The starting design is a 75-residue helical minibinder that lies against a cupin from Actinomycetes, making contact mainly through its first and third helices.

Target sequence: MTLAGKNLDTPDQKRSFEHGDMNVVTIAGATIVRAVFNPGWCWSTDIKPAAGTASCQVPHTGIVLSGRFAVRMDDGSETEFGPGDGHVISAGHDAWVVGDEPCVLIDIASAPPDAG

Starting binder: SEKLTPAQRAFQEAIFMRNFTFIVDAKMRQAIAAGVSKKTARRIARRAKRKARRLAKRMSDQELQDGVAQFYLNQ

This is the structural model for those sequences.
């Protein structure tokens, strides 16, 4: 039986950068991320120079708590997410904050069900 | 503390290998676009994936969890 918890304000790992930060907790094999992305944040300008790929290759499953962000997939499809929106975003995308408010979101690492 | 059950361990290994594979395959495609032969780029990617799978099996539970977290911090 597993019952465990951590608080994202006391994260196991944190990365801070010009347009925001990300806090990570790891709880019994679960990975939970809170991102705070300020206006002006864009993956292809803020993350890409260090990431080593032309677009973000990590898939995301999560929810927006406040603010808004947009996602463009490598195939050109595009969607905007705002407060209360859940999102599933596959590998191969760019993303940016929309508007003049910070975007606060939660991502949870998930694996495809058919990994076997 | 950070000991994983076999099911929790398998889940973390799957996420680690999925994210690693996406990144390596993207880097392979970029290398091909930059003029590396398809044969060479594919060989490098396959070797990298085999090494990563062996590493994922050998990492401690804490190292594996830290490795998964790093994909989200660095991408």

Helix 1 runs from the target's Ala28 and Gly29, past Ser110 and Pro59, to the loop around Thr53. Helix 3 sets the binder's Tyr72 and Leu73 against the target's strands, and the binder's last residue, Gln75, hydrogen bonds to target Trp43, Ala51, Thr53 and Gln57. Every structure and binding outcome here is a computational prediction, not a measurement. Each round edits the running best, initially this design.

## Round 1: I15G+Q30L

The binder's Ile15 grazes target Ala109 and Ser110, while its Gln30 rests on target Thr53 and hydrogen bonds to the backbone of Gly52 and Ala54. Under I15G+Q30L, interaction is predicted to be strongly disfavoured. No reliable pose emerges. Glycine may destabilise helix 1, and leucine cannot make glutamine's hydrogen bonds, so either could be responsible.

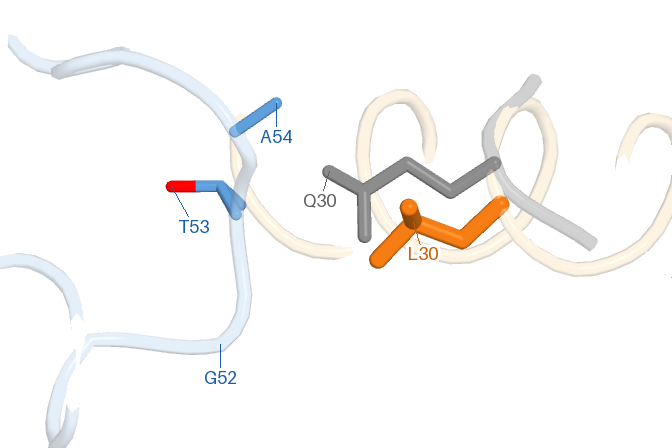
Q30L, laid onto the earlier pose, with the old side chain in gray, the new one in orange and target Gly52, Thr53 and Ala54 in blue. Only one of the repeated predictions is pictured each time, with dashes for its possible hydrogen bonds; a bond that most other predictions lack is treated as absent in the text.

## Round 2: I15T

The lightly engaged binder Ile15 now changes alone. I15T leaves predicted binding about the same, and the starting design stays. Threonine finds no lasting contact, suggesting that isoleucine's touch contributes little.

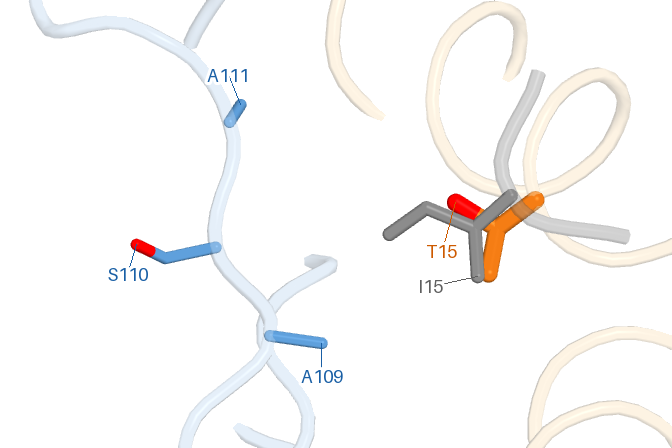
I15T beside target Ala109, Ser110 and Ala111.

## Round 3: F22K

Phe22, in binder helix 1, lies against target Gln57, Pro59 and Ala91. After F22K, the binder is predicted to bind more loosely. Lysine keeps Gln57 and Ala91 but misses Pro59, and its charge may be unwelcome on this uncharged patch.

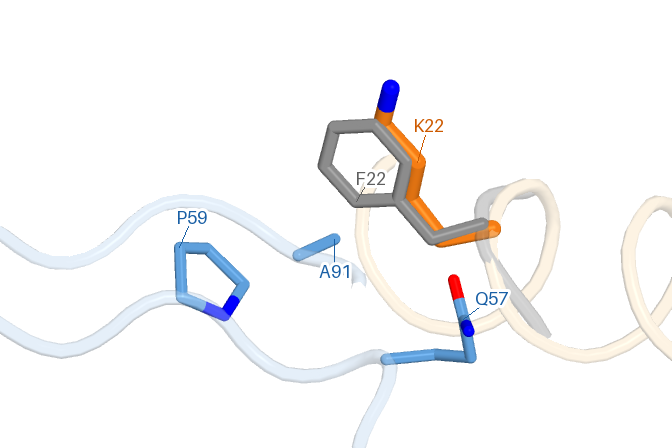
F22K with target Gln57, Pro59 and Ala91.

## Round 4: F11M+Y72L

Binder Phe11 covers target Ser110 and Ala111, and binder Tyr72 meets target Val33, Val58 and Ala109. The variant is expected to bind far more weakly than the running best. Methionine only brushes target Gly29, while leucine trades Val58 for Thr31. Either ring, or both, may supply packing that the replacements cannot match.

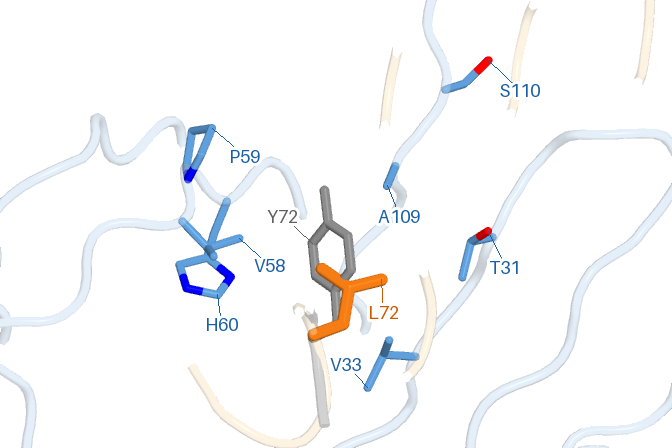
Y72L among target Thr31, Val33, Val58 and Ala109.

## Round 5: I15V+Q65M

Binder Ile15 skims target Ala109 and Ser110. Gln65, in binder helix 3, touches target Thr26 and hydrogen bonds to the Gly29 backbone. The variant shows better predicted binding and becomes the running best.

Valine settles onto Ala109, and methionine keeps Thr26 without the hydrogen bond. Binder Gln12 and Asp66 gain bonds to target Thr31 and Gln13 respectively, and binder Asn19 reaches target Val58, though some contacts near the binder's N-terminus lapse. The pair may seat the helices better, but neither edit can take sole credit.

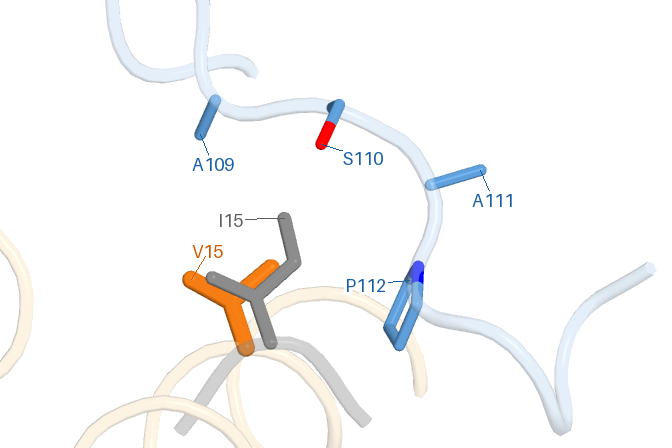
I15V near target Ala109 and Ser110.

## Round 6: F22L+Q75Y

Binder Phe22 sits on target Gln57, Pro59 and Ala91, while binder Gln75 holds the terminal hydrogen bond network. Under F22L+Q75Y, interaction is predicted to be essentially unaffected, and the edits are dropped. Leucine retains Pro59 and Ala91. Tyrosine loses the bonds to target Thr53 and Gln57 but adds packing against Ala51 and Cys56, perhaps an even trade.

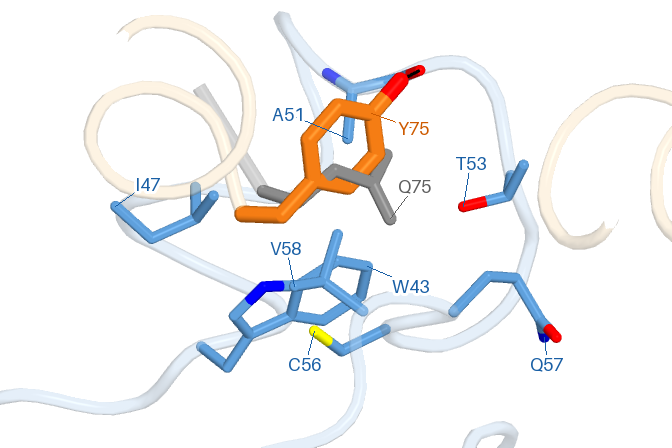
Q75Y with target Trp43, Ala51, Cys56 and Val58.

## Round 7: R18I+K27L

Binder Arg18 lies along target Pro59, Pro112 and Pro113 and hydrogen bonds to Ser110. Binder Lys27 leans on target Gly52 and Thr53. R18I+K27L leaves the design a much weaker binder in the prediction. Its placement becomes uncertain, possibly because the shorter, nonpolar side chains lack the reach and hydrogen bonding of the originals.

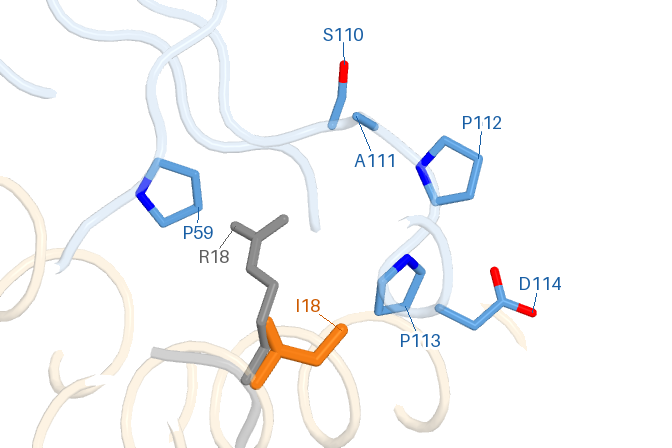
R18I near target Pro59, Ser110, Pro112 and Pro113.

## Round 8: L4Y+I23V

Both binder residues make only glancing contact, Leu4 with target Ala28 and Gly29, and Ile23 with target Thr53 and Gln57. After L4Y+I23V, the binder is predicted to bind far more loosely. Tyrosine rests on Gly29 and valine stays marginal, while contacts with target Thr31 and Val24 disappear elsewhere. The binder may have shifted, since the local changes hardly explain the loss.

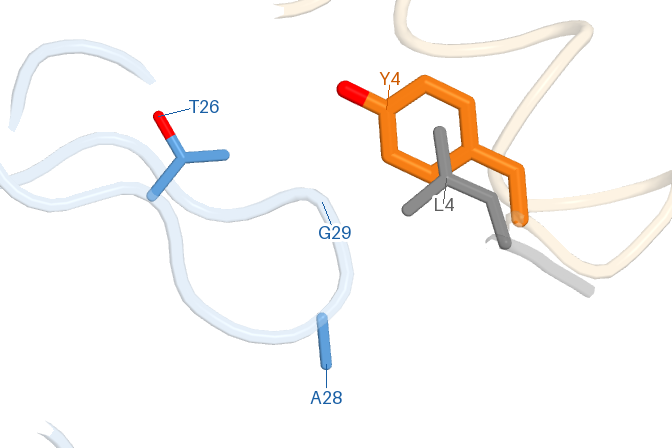
L4Y beside target Thr26, Ala28 and Gly29.

## Round 9: N19F

Asn19, midway along binder helix 1, touches target Val58. The N19F variant is expected to bind on par with the running best, which stays. Phenylalanine adds target Pro59, and binder Tyr72 gains contacts too, yet the extra contact brings no evident benefit.

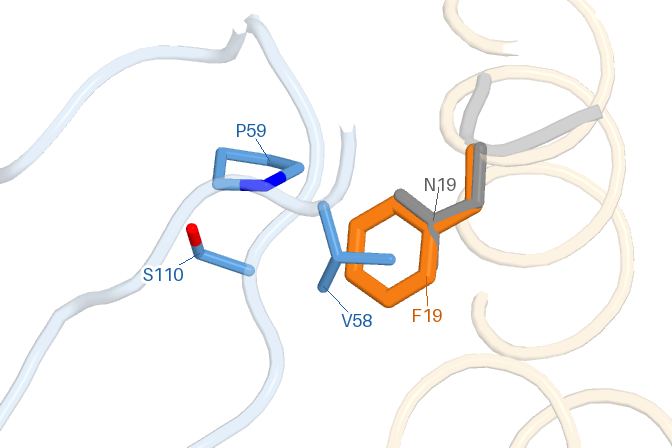
N19F with target Val58, Pro59 and Ser110.

## Round 10: M65A+N74F

In binder helix 3, Met65 meets target Thr26, and Asn74 lightly brushes target Arg15, Ile47 and Ala51. The variant shows better computed binding, and both edits are carried forward.

Alanine still reaches Thr26, and phenylalanine lies against Arg15. Binder Leu4 and Gln8 also regain contacts with target Ala28 and Thr2 respectively. An aromatic ring is a good partner for arginine, and a small residue may suffice beside Thr26, though the two contributions cannot be separated.

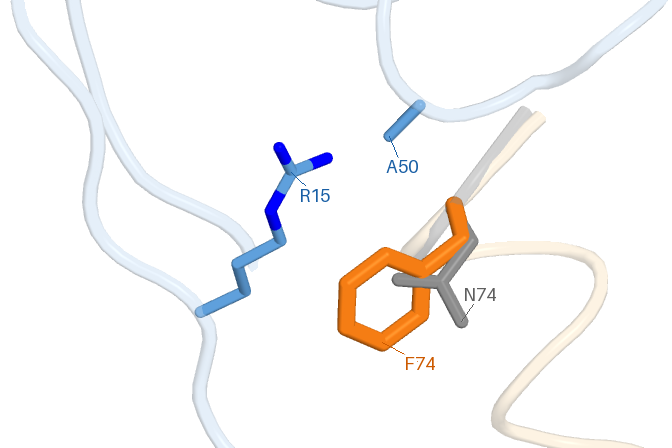
N74F beside target Arg15 and Ala50.

## Round 11: F11H+Y72W

Binder Phe11 rests on target Ser110 and Ala111, and binder Tyr72 on target Val33, Val58 and Ala109. Under F11H+Y72W, interaction is predicted to be disfavoured. Tryptophan reaches a broad area including target Met22, Phe37 and Leu105, and hydrogen bonds to His60 and Asp107. Histidine leaves Ser110 and bonds to the Ala111 backbone. These plentiful contacts do not explain the decline, although burying polar groups may carry a cost.

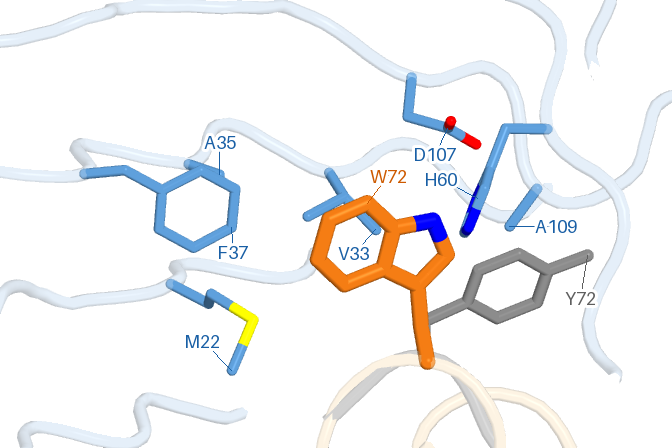
Y72W among target Met22, Val33, Phe37, His60 and Asp107.

## Round 12: N19D+I23K

Binder Asn19 contacts target Val58, and binder Ile23 skims target Thr53 and Gln57. N19D+I23K leaves predicted binding far weaker. Aspartate loses Val58, while lysine meets Thr53 and bonds to the target's Ala51 backbone. Binder Lys27 and Gln30 lose some packing on the adjoining target loop. A charge may sit badly by Val58, or the new lysine may displace its neighbours.

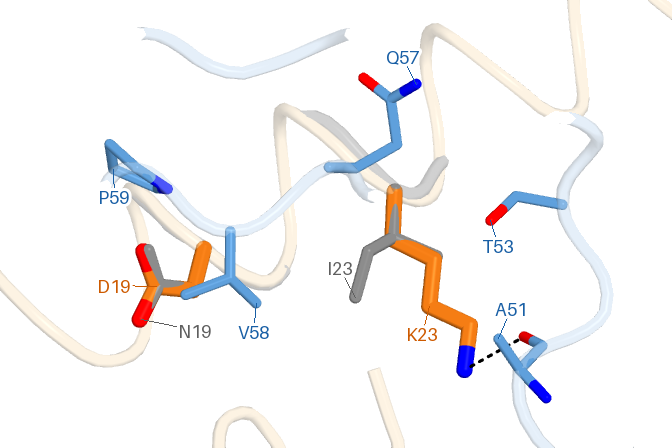
N19D+I23K with target Ala51, Thr53, Val58 and Pro59.

## Round 13: A26L+D66E

Binder Ala26 sits against target Gln57, and binder Asp66 hydrogen bonds to target Gln13. After A26L+D66E, the modelled binding is much looser. Glutamate touches Gln13 without the bond. Leucine extends to target Thr53, which binder Lys27 and Gln30 both lose, suggesting crowding at that loop.

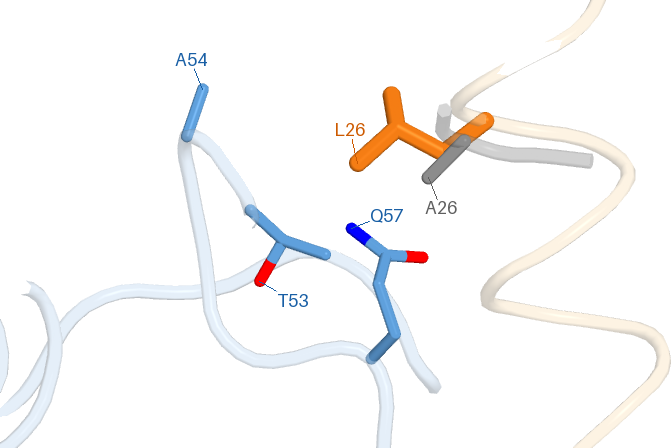
A26L beside target Thr53, Ala54 and Gln57.

## Round 14: F11Q+N19E

In binder helix 1, Phe11 covers target Ser110 and Ala111, and Asn19 meets target Val58. The variant is expected to bind far more weakly than the running best. Glutamine scarcely reaches Ala111, and glutamate lies against target Val58 and Pro59. Lost aromatic packing and a charge on a nonpolar surface are both plausible causes.

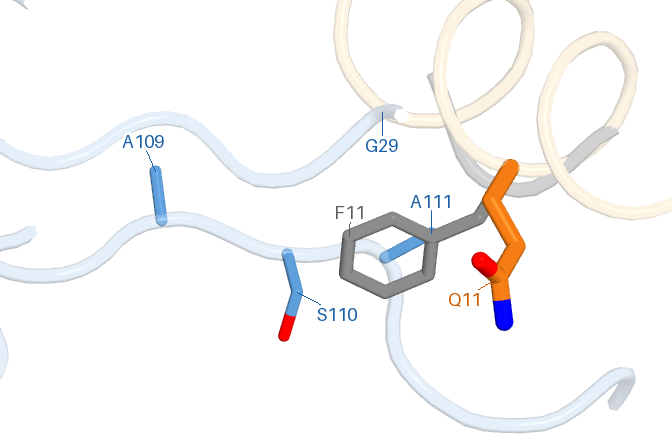
F11Q near target Ala109, Ser110 and Ala111.

## Round 15: Q8R+Q30L

Binder Gln8 hydrogen bonds to target Thr2 and touches Ala28. Binder Gln30 lies on target Thr53 and Ala54, bonding to the latter's backbone. The variant shows poorer predicted binding. Arginine holds Thr2 but loses Ala28, and leucine keeps only Thr53. Both variants carrying Q30L fare worse, which hints that the backbone bond matters, though neither isolates it.

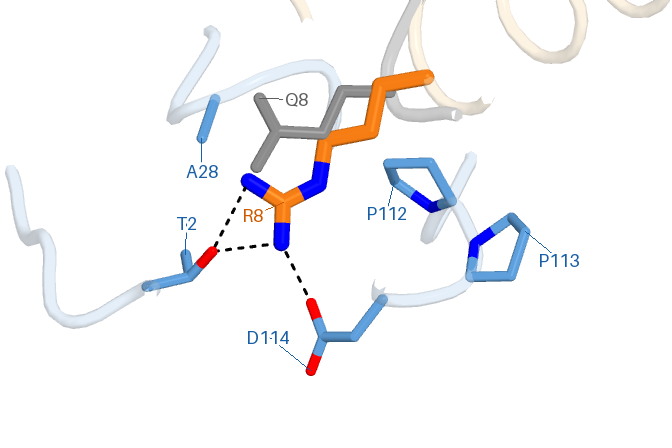
Q8R with target Thr2, Ala28 and Asp114.

## Round 16: L4E

Leu4, in the binder's opening loop, rests on target Ala28 and Gly29. Under L4E, predicted interaction is about the same, and the running best stays. Glutamate hydrogen bonds to the Gly29 backbone, which may offset the lost packing.

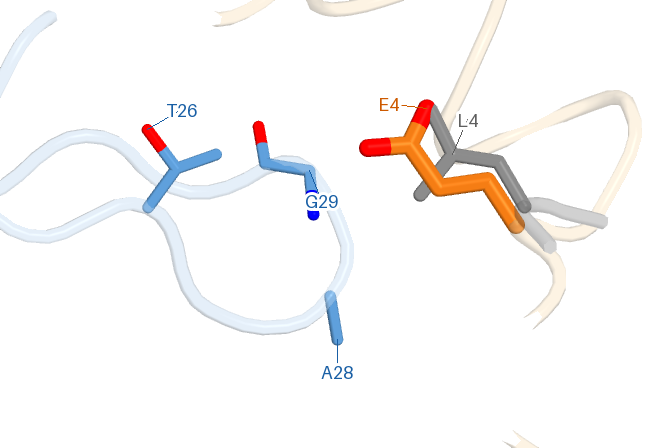
L4E beside target Thr26, Ala28 and Gly29.

## Round 17: F22N

Binder Phe22 still spans target Gln57, Pro59 and Ala91. F22N leaves the design a stronger predicted binder, and it becomes the running best. Asparagine gives up Pro59, keeps the other two and adds a hydrogen bond to the Gln57 backbone. Lysine keeps the same neighbours in round 3 without that bond, so a short, neutral hydrogen bonding group seems to make the difference.

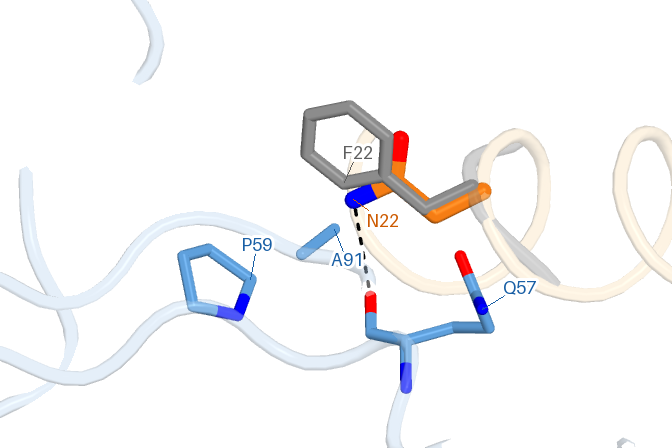
F22N with target Gln57, Pro59 and Ala91.

## Round 18: A65S

Binder Ala65 touches target Thr26. After A65S, the binder is expected to bind as before, so alanine stays. Serine is apparently small enough to make the same contact, and the loss of contacts with target Ser110 and Gly29 elsewhere has little computed effect.

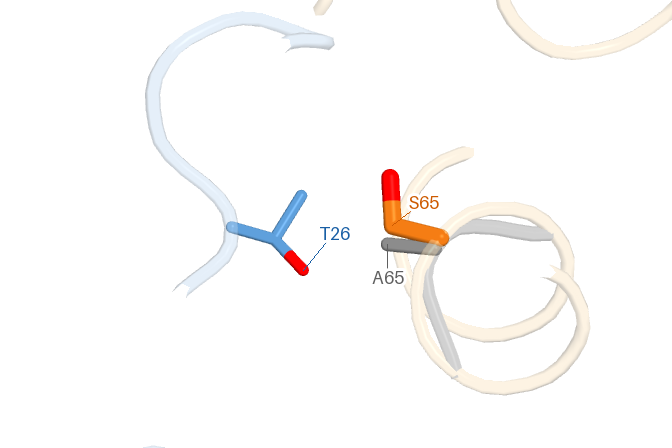
A65S beside target Thr26.

## What this target wants

The overall best is the round 17 design, I15V+F22N+Q65A+N74F relative to the start. It has a confidently modelled interface and is predicted to bind far better than the starting design.

Final binder: SEKLTPAQRAFQEAVFMRNFTNIVDAKMRQAIAAGVSKKTARRIARRAKRKARRLAKRMSDQELADGVAQFYLFQ

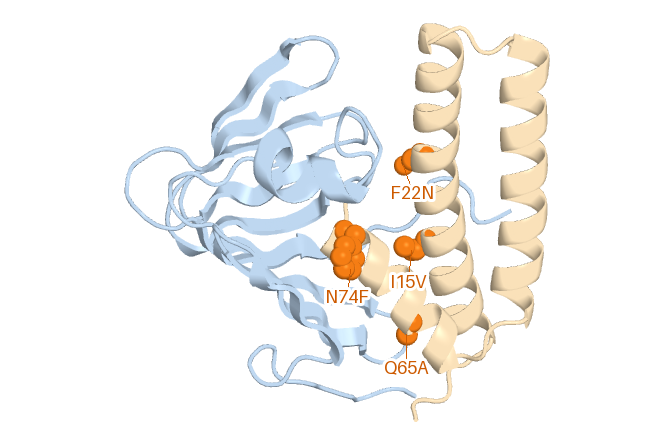
The final complex, with the target in pale blue, the binder in pale orange and side chains that differ from the start as orange spheres.

In binder helix 1, the predictions favour Phe11 and Arg18 against the target's Ser110 loop, Asn22 bonding to the backbone of target Gln57, and a small Ala26 with Lys27 and Gln30 along the target's Thr53 loop. In helix 3, they favour Tyr72 on the target's nonpolar strand surface, supported by the unedited binder Leu73. They also favour compact side chains at binder positions 15 and 65 and an aromatic one at 74, facing target Arg15. Only the Asn22 gain is isolated, and the other preferences rest on paired edits.

Binder positions 4 and 75 tolerate some change. The predictions argue against lysine at binder position 22 and, less directly, against acids at 19, bulk at 26, or replacing Phe11, Arg18, Gln30 or Tyr72. Overall, they favour side chains matched to the local surface over ones that simply touch more of it.